Target: Plasmid pRiA4b Orf3-like domain-containing protein, from the Telluria group (the sequence may be one domain of it): MSGIFTLSIECVGGMHLKGPYRFMIEAPVELTLGDLASHILGMVDFDGDHLAVFYLANGPRGRKTWFTPNGEWDDDDAHVMDMRLSAVFPLPKHKKLYFFYDFGASWCFQITKRGKETKRQPEIEYPCIVSETGLKPKEFGDDEDWDGDDKEESSCD
Starting binder, a minibinder of 84 residues: SNHFYFDDYFIENFDPEDAYYLFSTAIYQIEKARKRKGGKKLERRKIIEMIDLLEFLVEETKSERIKEILLEQIEYLRELLRAV

Computed backbone of the complex, before any changes:
């Protein structure tokens, strides 16, 4: 029987991160890491134009351990982004899951599973948002004002 | 002025497994971008992003073995970019 994981997702780093930001979702256990990545980027309204990785570590700046399907990460028929949440959790001891997006901006999201698996509710579209707190990060910071406003830094001639 | 690219610990401890993993996952994402509507521009952006990252790592590494791996990966990506 397919169930639901509750995930807490916290933005723990990024070039233009201004303050704490966290949200919680309920997600089917069959959701892939690739689907989760798309959902996170959609939640923060990021373009998705950059490379991303998932990694395990004891902190956002700790030694990274990479996922390898079946213990072999060189398998052409499998990729970490195709791993389902049911295969990802529980995490190895002392490890946390990170989603890292945009190697130039270093956006980093810590993902934790909360509580035990629950039953799918028939009226709910999953994944669904349980809560959202803090200031949503802006992918490009306030530089959007330069593109939308007349950002003239005229030199006096 | 970029304070939030790779953490110092990762850069200092970068090994061949890290290089192969980053390369493999980048290729996966590049191929996924190719399949999307309007995907050639997105494909090019991801290839260029990976090349830029690998060129940075080539400059940072003190290991000739890792430099050789990264340069081979860059060469592959440059060929891929020409084909897009």
């Amino acid at each position: 029987m397919s169930g639901i994981f509750t995930l807490s997702i916290e933005c723990v780093g990024g070039m233009h991160l201004k303050g704490p930001y966290r949200f919680m979702i309920e997600a089917p256990v069959e959701l892939t890491l690739g689907d989760l990545a798309s959902h996170i980027l959609g939640m923060v309204d990021f373009d998705g134009d950059h490379l991303a990785v998932f990694y395990l570590a004891n902190g956002p700046r700790g030694r990274k351990t990479w996922f390898t399907p079946n213990g072999e990460w060189d398998d052409d028929d499998a990729h970490v982004m195709d791993m389902r949440l049911s295969a990802v959790f529980p995490l190895p001891k002392h490890k946390k899951l990170y989603f890292f997006y945009d190697f130039g901006a270093s956006w980093c999201f810590q993902i934790t599973k909360r509580g035990k698996e629950t039953k799918r509710q028939p009226e709910i579209e999953y994944p669904c948002i349980v809560s959202e707190t803090g200031l949503k990060p802006k992918e490009f910071g306030d530089d959007e004002d330069w593109d939308g406003d007349d950002k003239e830094e005229s030199s006096c001639d | 002025s970029n304070h939030f690219y790779f953490d110092d610990y990762f850069i200092e401890n970068f090994d061949p497994e890290d290089a192969y993993y980053l390369f493999s996952t980048a290729i996966y994402q590049i191929e996924k971008a190719r399949k999307r509507k309007g995907g050639k521009k997105l494909e090019r952006r991801k290839i260029i992003e990976m090349i830029d990252l690998l060129e940075f790592l080539v400059e940072e590494t003190k290991s000739e073995r890792i430099k050789e791996i990264l340069l081979e990966q860059i060469e592959y990506l440059r060929e891929l970019l020409r084909a897009v």

The structures here are computed, and so is the direction of every binding change; none of it has been checked by measurement.

## Step 1: D15E, R45Q and E49P

Three changes go into the starting design together. In the binder, Asp15 sits in a loop and forms a salt bridge with the target's Arg63. Arg45, on helix 3, pairs with the target's Asp49. Glu49, one turn further along, hydrogen-bonds to His50 and to the backbone of Leu51 and lies against both, though its negative charge is close to that of Asp102. Modeling suggests that, upon these changes, the binder loses a great deal of affinity for the target, so the starting design remains the best so far. Glu15 holds no lasting contact, Gln45 only rests against Asp49, and Pro49 just grazes His50. Two salt bridges and a set of hydrogen bonds disappear at once, which probably explains the size of the loss but not each change's share.

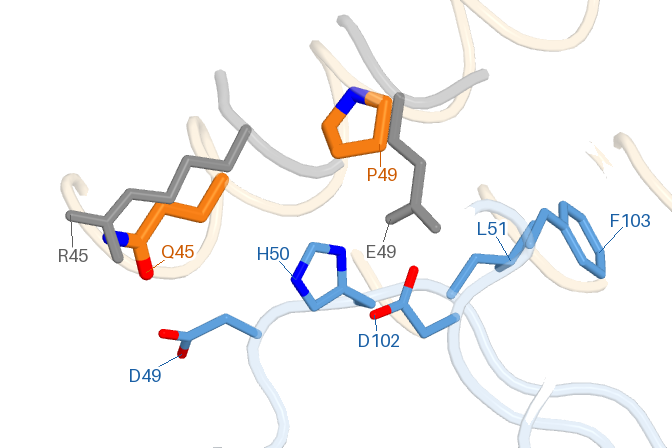
Close-up of E49P and R45Q, with the old side chains in gray, the new ones in orange and the target's Asp49, His50, Leu51, Asp102 and Phe103 in blue. Throughout, dashed lines are the polar contacts of just the one model drawn; the discussion ignores those that don't recur across predictions.

## Step 2: E49W

Here Glu49 changes alone, from a side chain that hydrogen-bonds around His50 and Leu51 to a large aromatic one. If the binder is edited by E49W, it is predicted to bind the target much less strongly, and the change is dropped. The model cannot place Trp49 reliably, so its new contacts can't be described. A likely reason is that the bulky indole does not fit where the slimmer, polar glutamate did.

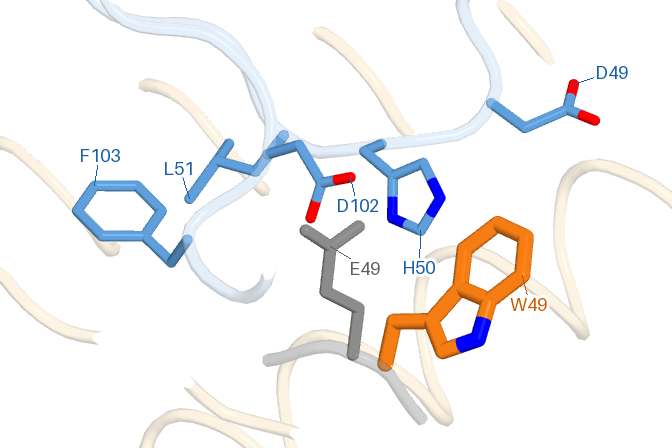
Close-up of E49W beside the target's Asp49, His50, Leu51, Asp102 and Phe103.

## Step 3: E49D

The same residue now keeps its acid group but loses one methylene of length. It is E49D that is being evaluated, and the resulting binder is predicted to be looser than the best design so far, by a plain margin rather than a large one. Asp49 still hydrogen-bonds to His50 and to the backbone of Leu51, so these contacts don't explain the loss. Elsewhere, the binder's Gln29 no longer rests against Ala52. The shorter side chain may simply reach its partners less comfortably.

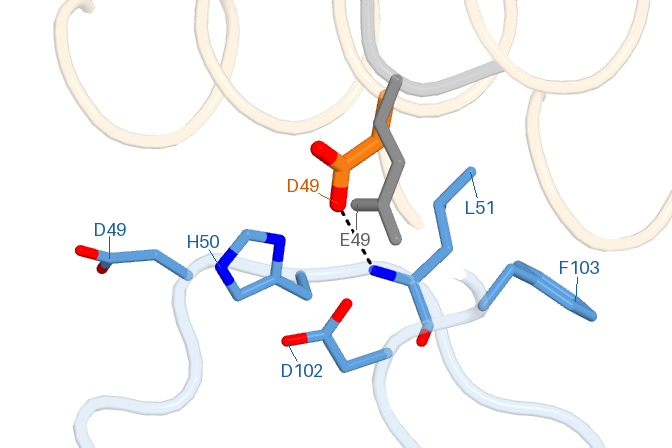
Close-up of E49D beside the target's Asp49, His50, Leu51, Asp102 and Phe103.

## Step 4: Y9Q

Tyr9, on helix 1 of the binder, lies against the target's Arg63. Y9Q swaps its aromatic ring for a smaller polar amide. The change seems not to matter for binding, according to the prediction, and the starting design stays in place. Gln9 makes only a light contact with Arg61, and Gln29 again loses Ala52. The tyrosine's single contact was probably worth little in this pose.

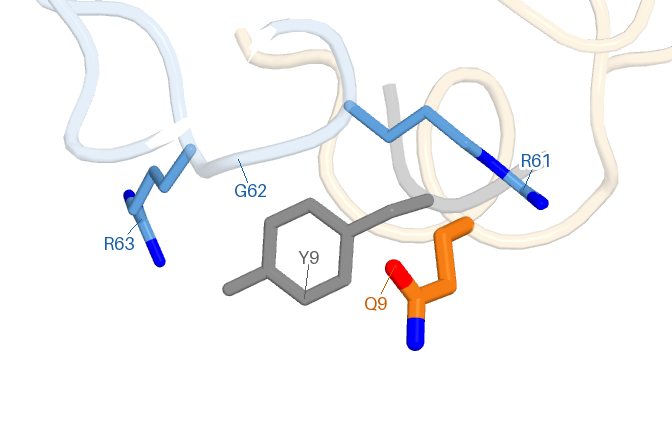
Close-up of Y9Q beside the target's Arg61, Gly62 and Arg63.

## Step 5: E17A, E49G and L53F

Glu17, on helix 2, only brushes the target's Trp73. Glu49 has the hydrogen bonds already described, and Leu53, further along helix 3, sits against Phe103. All three change together. For complex formation with the target, the predicted consequence is a large loss, and none of the changes is kept. None of the new side chains is placed with confidence. Glycine has no side chain to replace glutamate's hydrogen bonds, which may be part of the reason, but the three effects can't be separated.

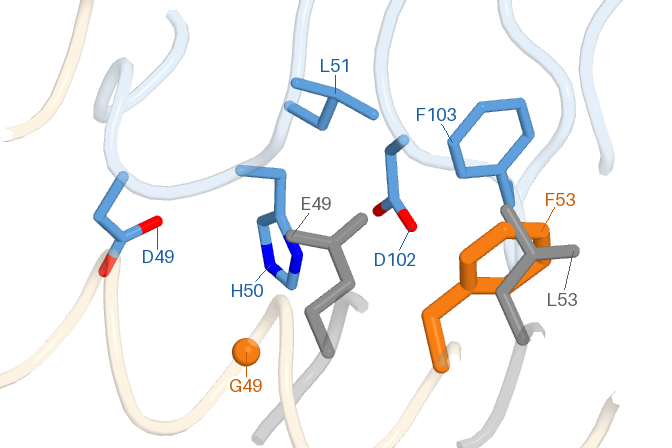
Close-up of E49G and L53F beside the target's Asp49, His50, Leu51, Asp102 and Phe103.

## Step 6: L53M

Leu53 now changes by itself, to a more flexible hydrophobic residue. Modeling suggests that, upon L53M, the binder retains its affinity for the target, and the best design so far is unchanged. Met53 keeps the contact with Phe103, and the binder's Thr25 gains one with Val53 of the target. One greasy side chain replaces another of similar size against an aromatic ring, so an even result makes sense.

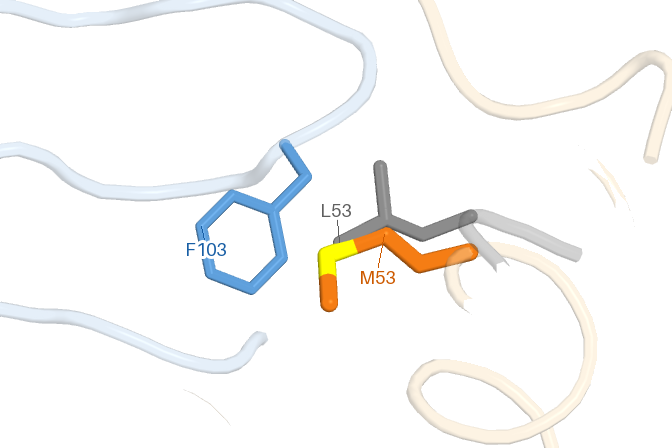
Close-up of L53M beside the target's Phe103.

## Step 7: N2Y, Y5N and Y21W

Asn2 and Tyr5, in the binder's first loop, lightly touch Gly104 and Phe103. Tyr21, on helix 2, does more: it hydrogen-bonds to the backbone of Phe54 and nestles among Trp66, Trp73 and Val80. If the binder is edited by these three changes, it is expected to bind the target less strongly, and they are set aside. Tyr2 finds no lasting contact, while Asn5 brushes Arg61 and Ser106. Trp21 keeps Trp66 and Val80, adds Phe67 and hydrogen-bonds to that residue's backbone instead of Phe54's. Losing the Phe54 bond may cost something, though the trio hides which change matters.

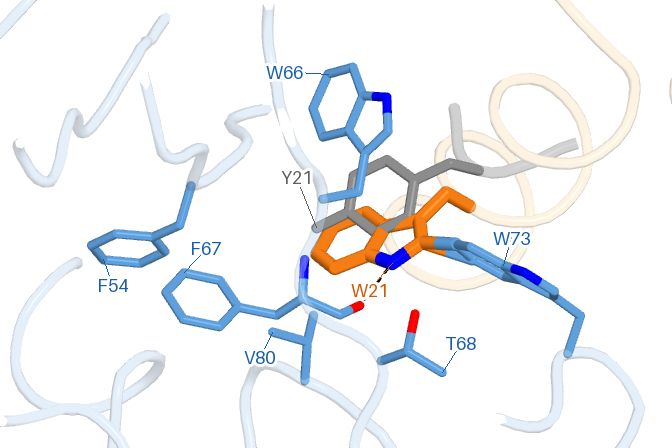
Close-up of Y21W beside the target's Phe54, Trp66, Phe67, Thr68, Trp73 and Val80.

## Step 8: F4M, Y20F and Q29E

Phe4 lightly touches Gly14 and Ser106, and Tyr20 has no lasting contact. Gln29, on helix 2, rests on Leu51 and Ala52 and hydrogen-bonds to the backbone of Ala52. It is this trio that is being evaluated, and the resulting binder is predicted to be far looser than the best design so far. The whole binder shifts: Tyr9 moves from Arg63 to Arg61, Tyr5 meets Met15 and Phe10 meets Phe100. Glu29 keeps Leu51 but loses Ala52 and the hydrogen bond. An acid is probably a poor substitute for the neutral amide here, although the other changes may contribute.

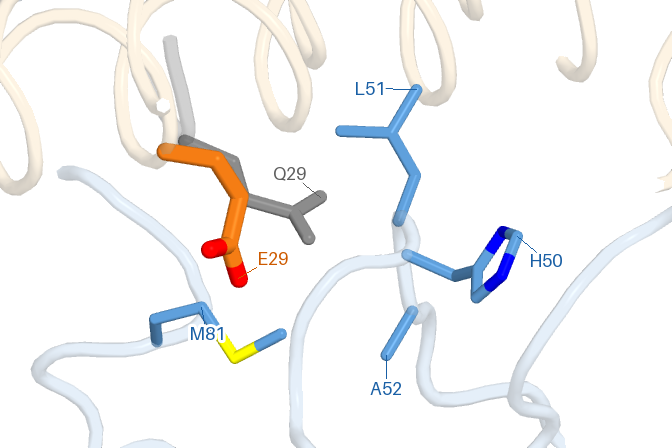
Close-up of Q29E beside the target's His50, Leu51, Ala52 and Met81.

## Step 9: N2S

Asn2, which only grazes Gly104, is trimmed to a smaller polar residue. The change seems not to matter for binding, as far as the model can tell, and it is not carried forward. Ser2 lightly touches Met15 and Gly104, while Gln29 loses its contact with Ala52. A residue at the edge with so little contact has little to lose.

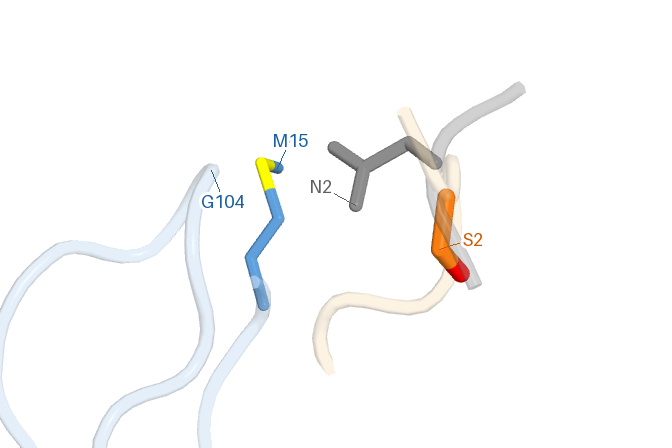
Close-up of N2S beside the target's Met15 and Gly104.

## Step 10: Y5K, Y21W and E49H

Tyr5 brushes Phe103, Tyr21 holds the backbone of Phe54 and the nearby aromatics, and Glu49 bonds to His50 and Leu51. All three change at once. The predicted consequence for complex formation is a loss, so the starting design is still the best so far. The pose shifts. Trp21 keeps Trp66 and reaches Val53 but makes no hydrogen bond, and His49 turns to the target's Asp49 and His50, leaving Leu51. Ala26 and Gln29 also come away from Leu51. Weaker hold on Leu51 is a plausible cause, with no single change to blame.

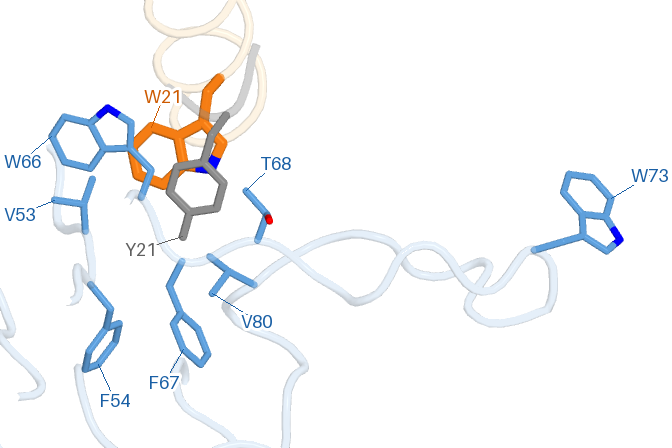
Close-up of Y21W beside the target's Val53, Phe54, Trp66, Phe67, Thr68, Trp73 and Val80.

## Step 11: D8E, N13D and Y76I

Asp8, on helix 1, and Tyr76, on helix 4, have no lasting contact with the target. Asn13, in the loop after helix 1, brushes Arg63. Modeling suggests that, upon these changes, the binder gains affinity for the target, and all three are carried forward. Asp13 now sits firmly against Arg63, while Tyr9 leaves that arginine, Tyr5 gains Ser106 and Phe6 gains Trp66. Glu8 and Ile76 still touch nothing lasting. A negative charge beside an arginine is the likeliest help, but the trio was never split.

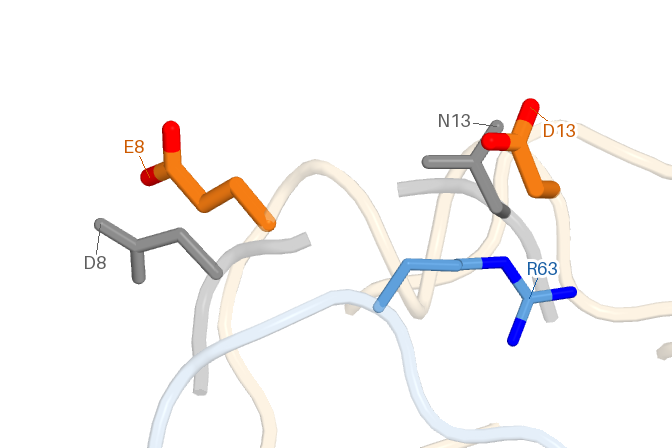
Close-up of N13D and D8E beside the target's Arg63, with the old binder laid onto the new pose.

## Step 12: K46L

In the best design so far, Lys46 on helix 3 hydrogen-bonds to the backbone of Gly48 and His50 and lies along Leu51. K46L gives up its charge and those bonds for a hydrophobic side chain. If the binder is edited this way, it is predicted to bind the target more strongly, and Leu46 is kept. It rests on His50 and Leu51, while Phe4 loses Phe103. Greasy contact with Leu51 probably outweighs the lost hydrogen bonds, and since K46L came alone, the predicted gain is its own.

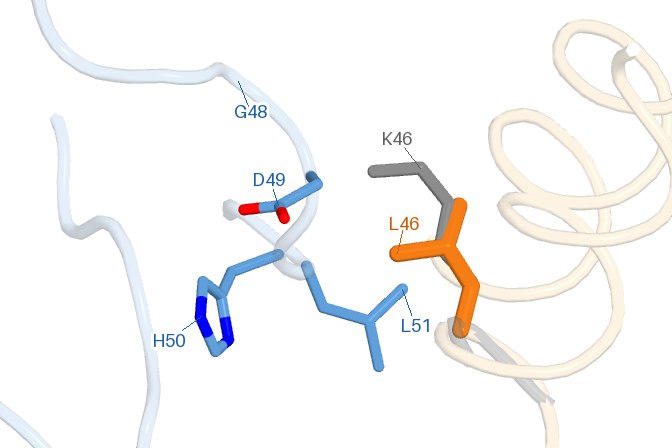
Close-up of K46L beside the target's Gly48, Asp49, His50 and Leu51.

## Step 13: Y5F, F6V and E49F

Tyr5 lightly touches Ser106. Phe6 is now well buried among Val53, Lys64, Phe100 and Phe103, with a hydrogen bond from its backbone to Lys64. Glu49 also hydrogen-bonds to the backbones of Leu51 and Phe103. It is the three changes together that are being evaluated, and the resulting binder is predicted to be much looser than the best design so far. The pose shifts, and Val6 only skims Phe103, Gly104 and Ser106. Phe5 gains contacts with Met15, Gly104 and Ser106; Phe49 touches His50, Leu51, Asp102 and Phe103 without any hydrogen bond. Valine is probably too small to fill phenylalanine's place, and the missing polar group at 49 may add to the loss.

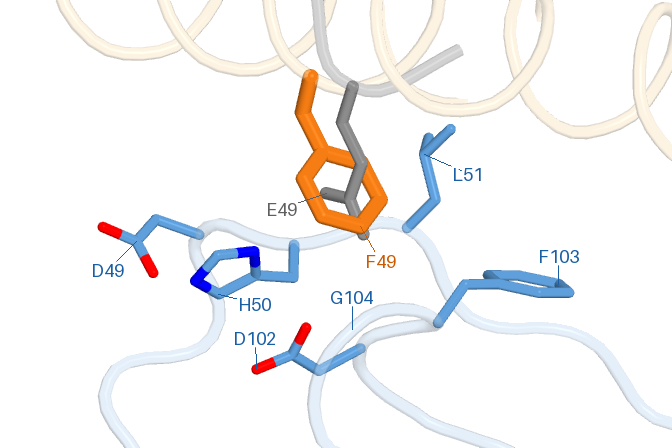
Close-up of E49F beside the target's Asp49, His50, Leu51, Asp102, Phe103 and Gly104.

## Step 14: Y28H, R45T and E49I

Tyr28, on helix 2, rests on His79, Met81 and Asp82 and hydrogen-bonds to Asp82. Arg45 forms its salt bridge with the target's Asp49, and Glu49 its hydrogen bonds. Together, the three replacements seem to hurt binding badly, by the model's reckoning, and the best design so far stands. His28 loses Asp82, Thr45 scarcely meets Asp49, and Ile49 touches His50 and Leu51 without hydrogen bonds. The pose moves too, and Phe6 loses Val53 and Lys64. The loss of polar and charged partners at three places probably explains much of this, in unknown proportions.

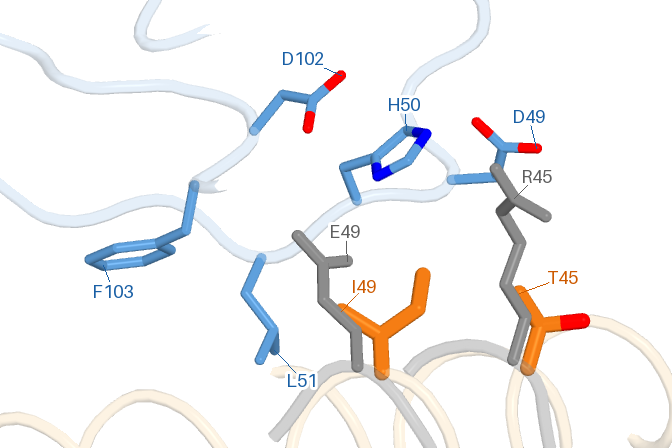
Close-up of E49I and R45T beside the target's Asp49, His50, Leu51, Asp102 and Phe103.

## Step 15: S1L, Y21M and Q29Y

Ser1 grazes Met15. Tyr21 hydrogen-bonds to the backbone of Phe54 and lies on Trp66 and Val80, and Gln29 keeps its bond to Ala52's backbone. For complex formation with the target, the predicted consequence of changing all three is no difference, and the design from step 12 is kept. Met21 still covers Trp66 and Val80, and Tyr29 spans Leu51, Ala52 and Met81, but both hydrogen bonds are gone. Phe6 loses Val53 and Lys64, while Tyr9 gains Phe100, Ser106 and Cys108. Added hydrophobic contact may balance the lost polar ones.

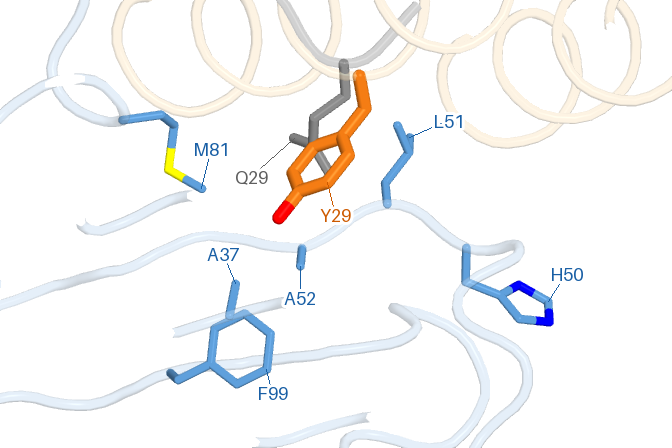
Close-up of Q29Y beside the target's Ala37, His50, Leu51, Ala52, Met81 and Phe99.

## Step 16: N2F, S24T and L42R

Asn2 has no lasting contact here, Ser24 hydrogen-bonds to His79, and Leu42, at the start of helix 3's contacts, rests on the target's Asp49. Modeling suggests that, upon these changes, the binder retains its affinity for the target, so none is adopted. Phe2 reaches Phe103, and Arg42 forms a salt bridge with Asp49 and hydrogen-bonds to the backbone of Asp47. Thr24, however, only brushes His79, and Phe6 again loses Val53 and Lys64. Gains and losses may cancel, but the contacts don't settle it.

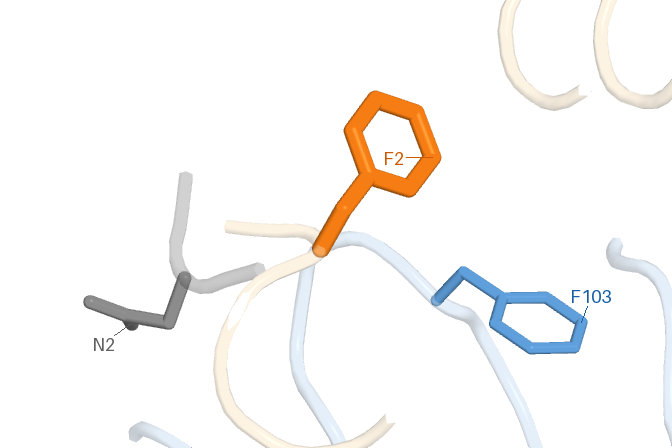
Close-up of N2F beside the target's Phe103, with the old binder laid onto the new pose.

## Step 17: D18S, E49Q and E68S

Asp18, on helix 2, hydrogen-bonds to Trp66 and lies against it. Glu49 has its hydrogen bonds but also its uneasy closeness to Asp102, and Glu68, on helix 4, touches nothing lasting. Each change removes a negative charge. If the binder is edited by all three, it is predicted to bind the target more strongly, and they are carried forward. Ser18 still rests on Trp66, and Gln49 hydrogen-bonds to the backbones of the target's Asp49 and Leu51 while touching His50. Tyr9 gains Phe100, Ser106 and Cys108, though Phe6 loses Val53 and Lys64. Gln49 keeps glutamate's length without its charge, a plausible source of the gain that this trio can't isolate.

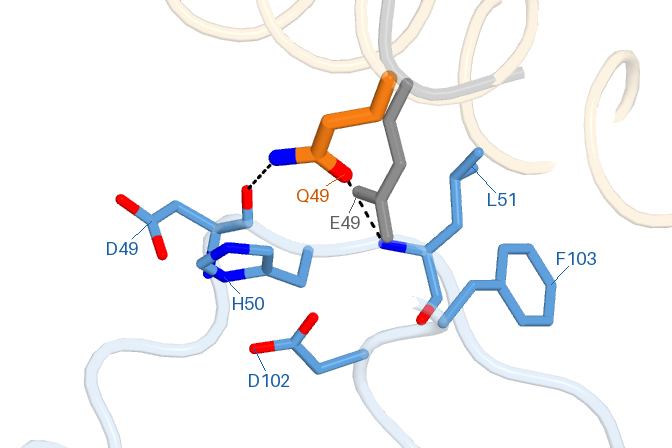
Close-up of E49Q beside the target's Asp49, His50, Leu51, Asp102 and Phe103.

## Step 18: D15E, Q29D and E31H

Asp15 and Glu31 have no lasting contact in the best design so far, whereas Gln29 rests on Leu51 and Ala52 and bonds to Ala52's backbone. It is this set that is being evaluated, and the resulting binder is predicted to be far looser than the best design so far. Glu15 gains a salt bridge with Arg63, and Phe10 and Leu22 gain Phe103. Even so, Asp29 keeps only Leu51, and Ala26 loses it. The shorter, charged Asp29 can't replace the amide's contacts, which is the likeliest cause, though not an isolated one.

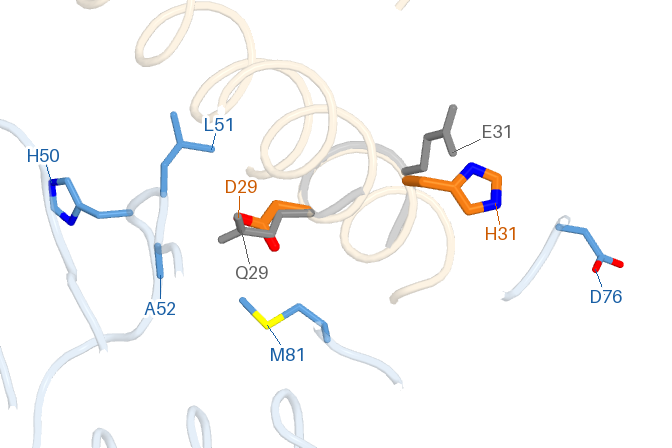
Close-up of Q29D and E31H beside the target's His50, Leu51, Ala52, Asp76 and Met81.

## What this target wants from a binder

The best design overall is the one from step 17, predicted to bind far more strongly than the start. It carries D8E, N13D, D18S, K46L, E49Q, E68S and Y76I.

Final binder: SNHFYFDEYFIEDFDPESAYYLFSTAIYQIEKARKRKGGKKLERRLIIQMIDLLEFLVEETKSERIKSILLEQIEILRELLRAV

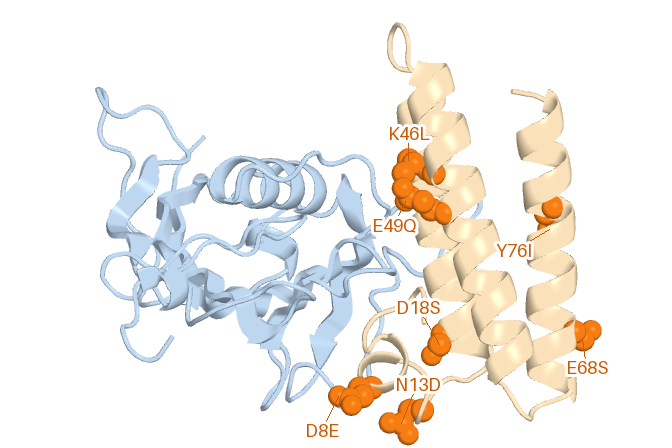
The whole final complex, with the target in pale blue, the binder in pale orange and the side chains that differ from the start as orange spheres.

The predictions favor a helix 3 that grips the target's stretch from Asp49 to Leu51. Position 46 wants a hydrophobic side chain, and leucine earned that alone. Position 49 wants a long side chain that can hydrogen-bond: glutamine sits in the best design, glutamate serves, and aspartate and tryptophan each lose on their own. Proline, glycine, histidine, phenylalanine and isoleucine there all came in losing groups. Arg45 is worth keeping opposite the target's Asp49, and position 53 accepts leucine or methionine against Phe103.

On helix 2, Gln29 suits the backbone of Ala52; both acids tried there came in badly losing sets, while tyrosine came in an even one. Tyr21 is a sound choice, since tryptophan appeared only in losing sets, and Tyr28 looks worth keeping beside Asp82. Near the start of the chain, a large aromatic at position 6 fits among Phe100 and Phe103, and an acid at 13 suits Arg63. Position 2 is forgiving. Tyr9 could be replaced early on without cost, but it makes many more contacts in the final design, where that swap was not tried.

What to avoid, then, is trading hydrogen-bonding side chains at 29 and 49 for ones that are too short, too bulky or unable to bond, with the reminder that many of these lessons rest on changes made together.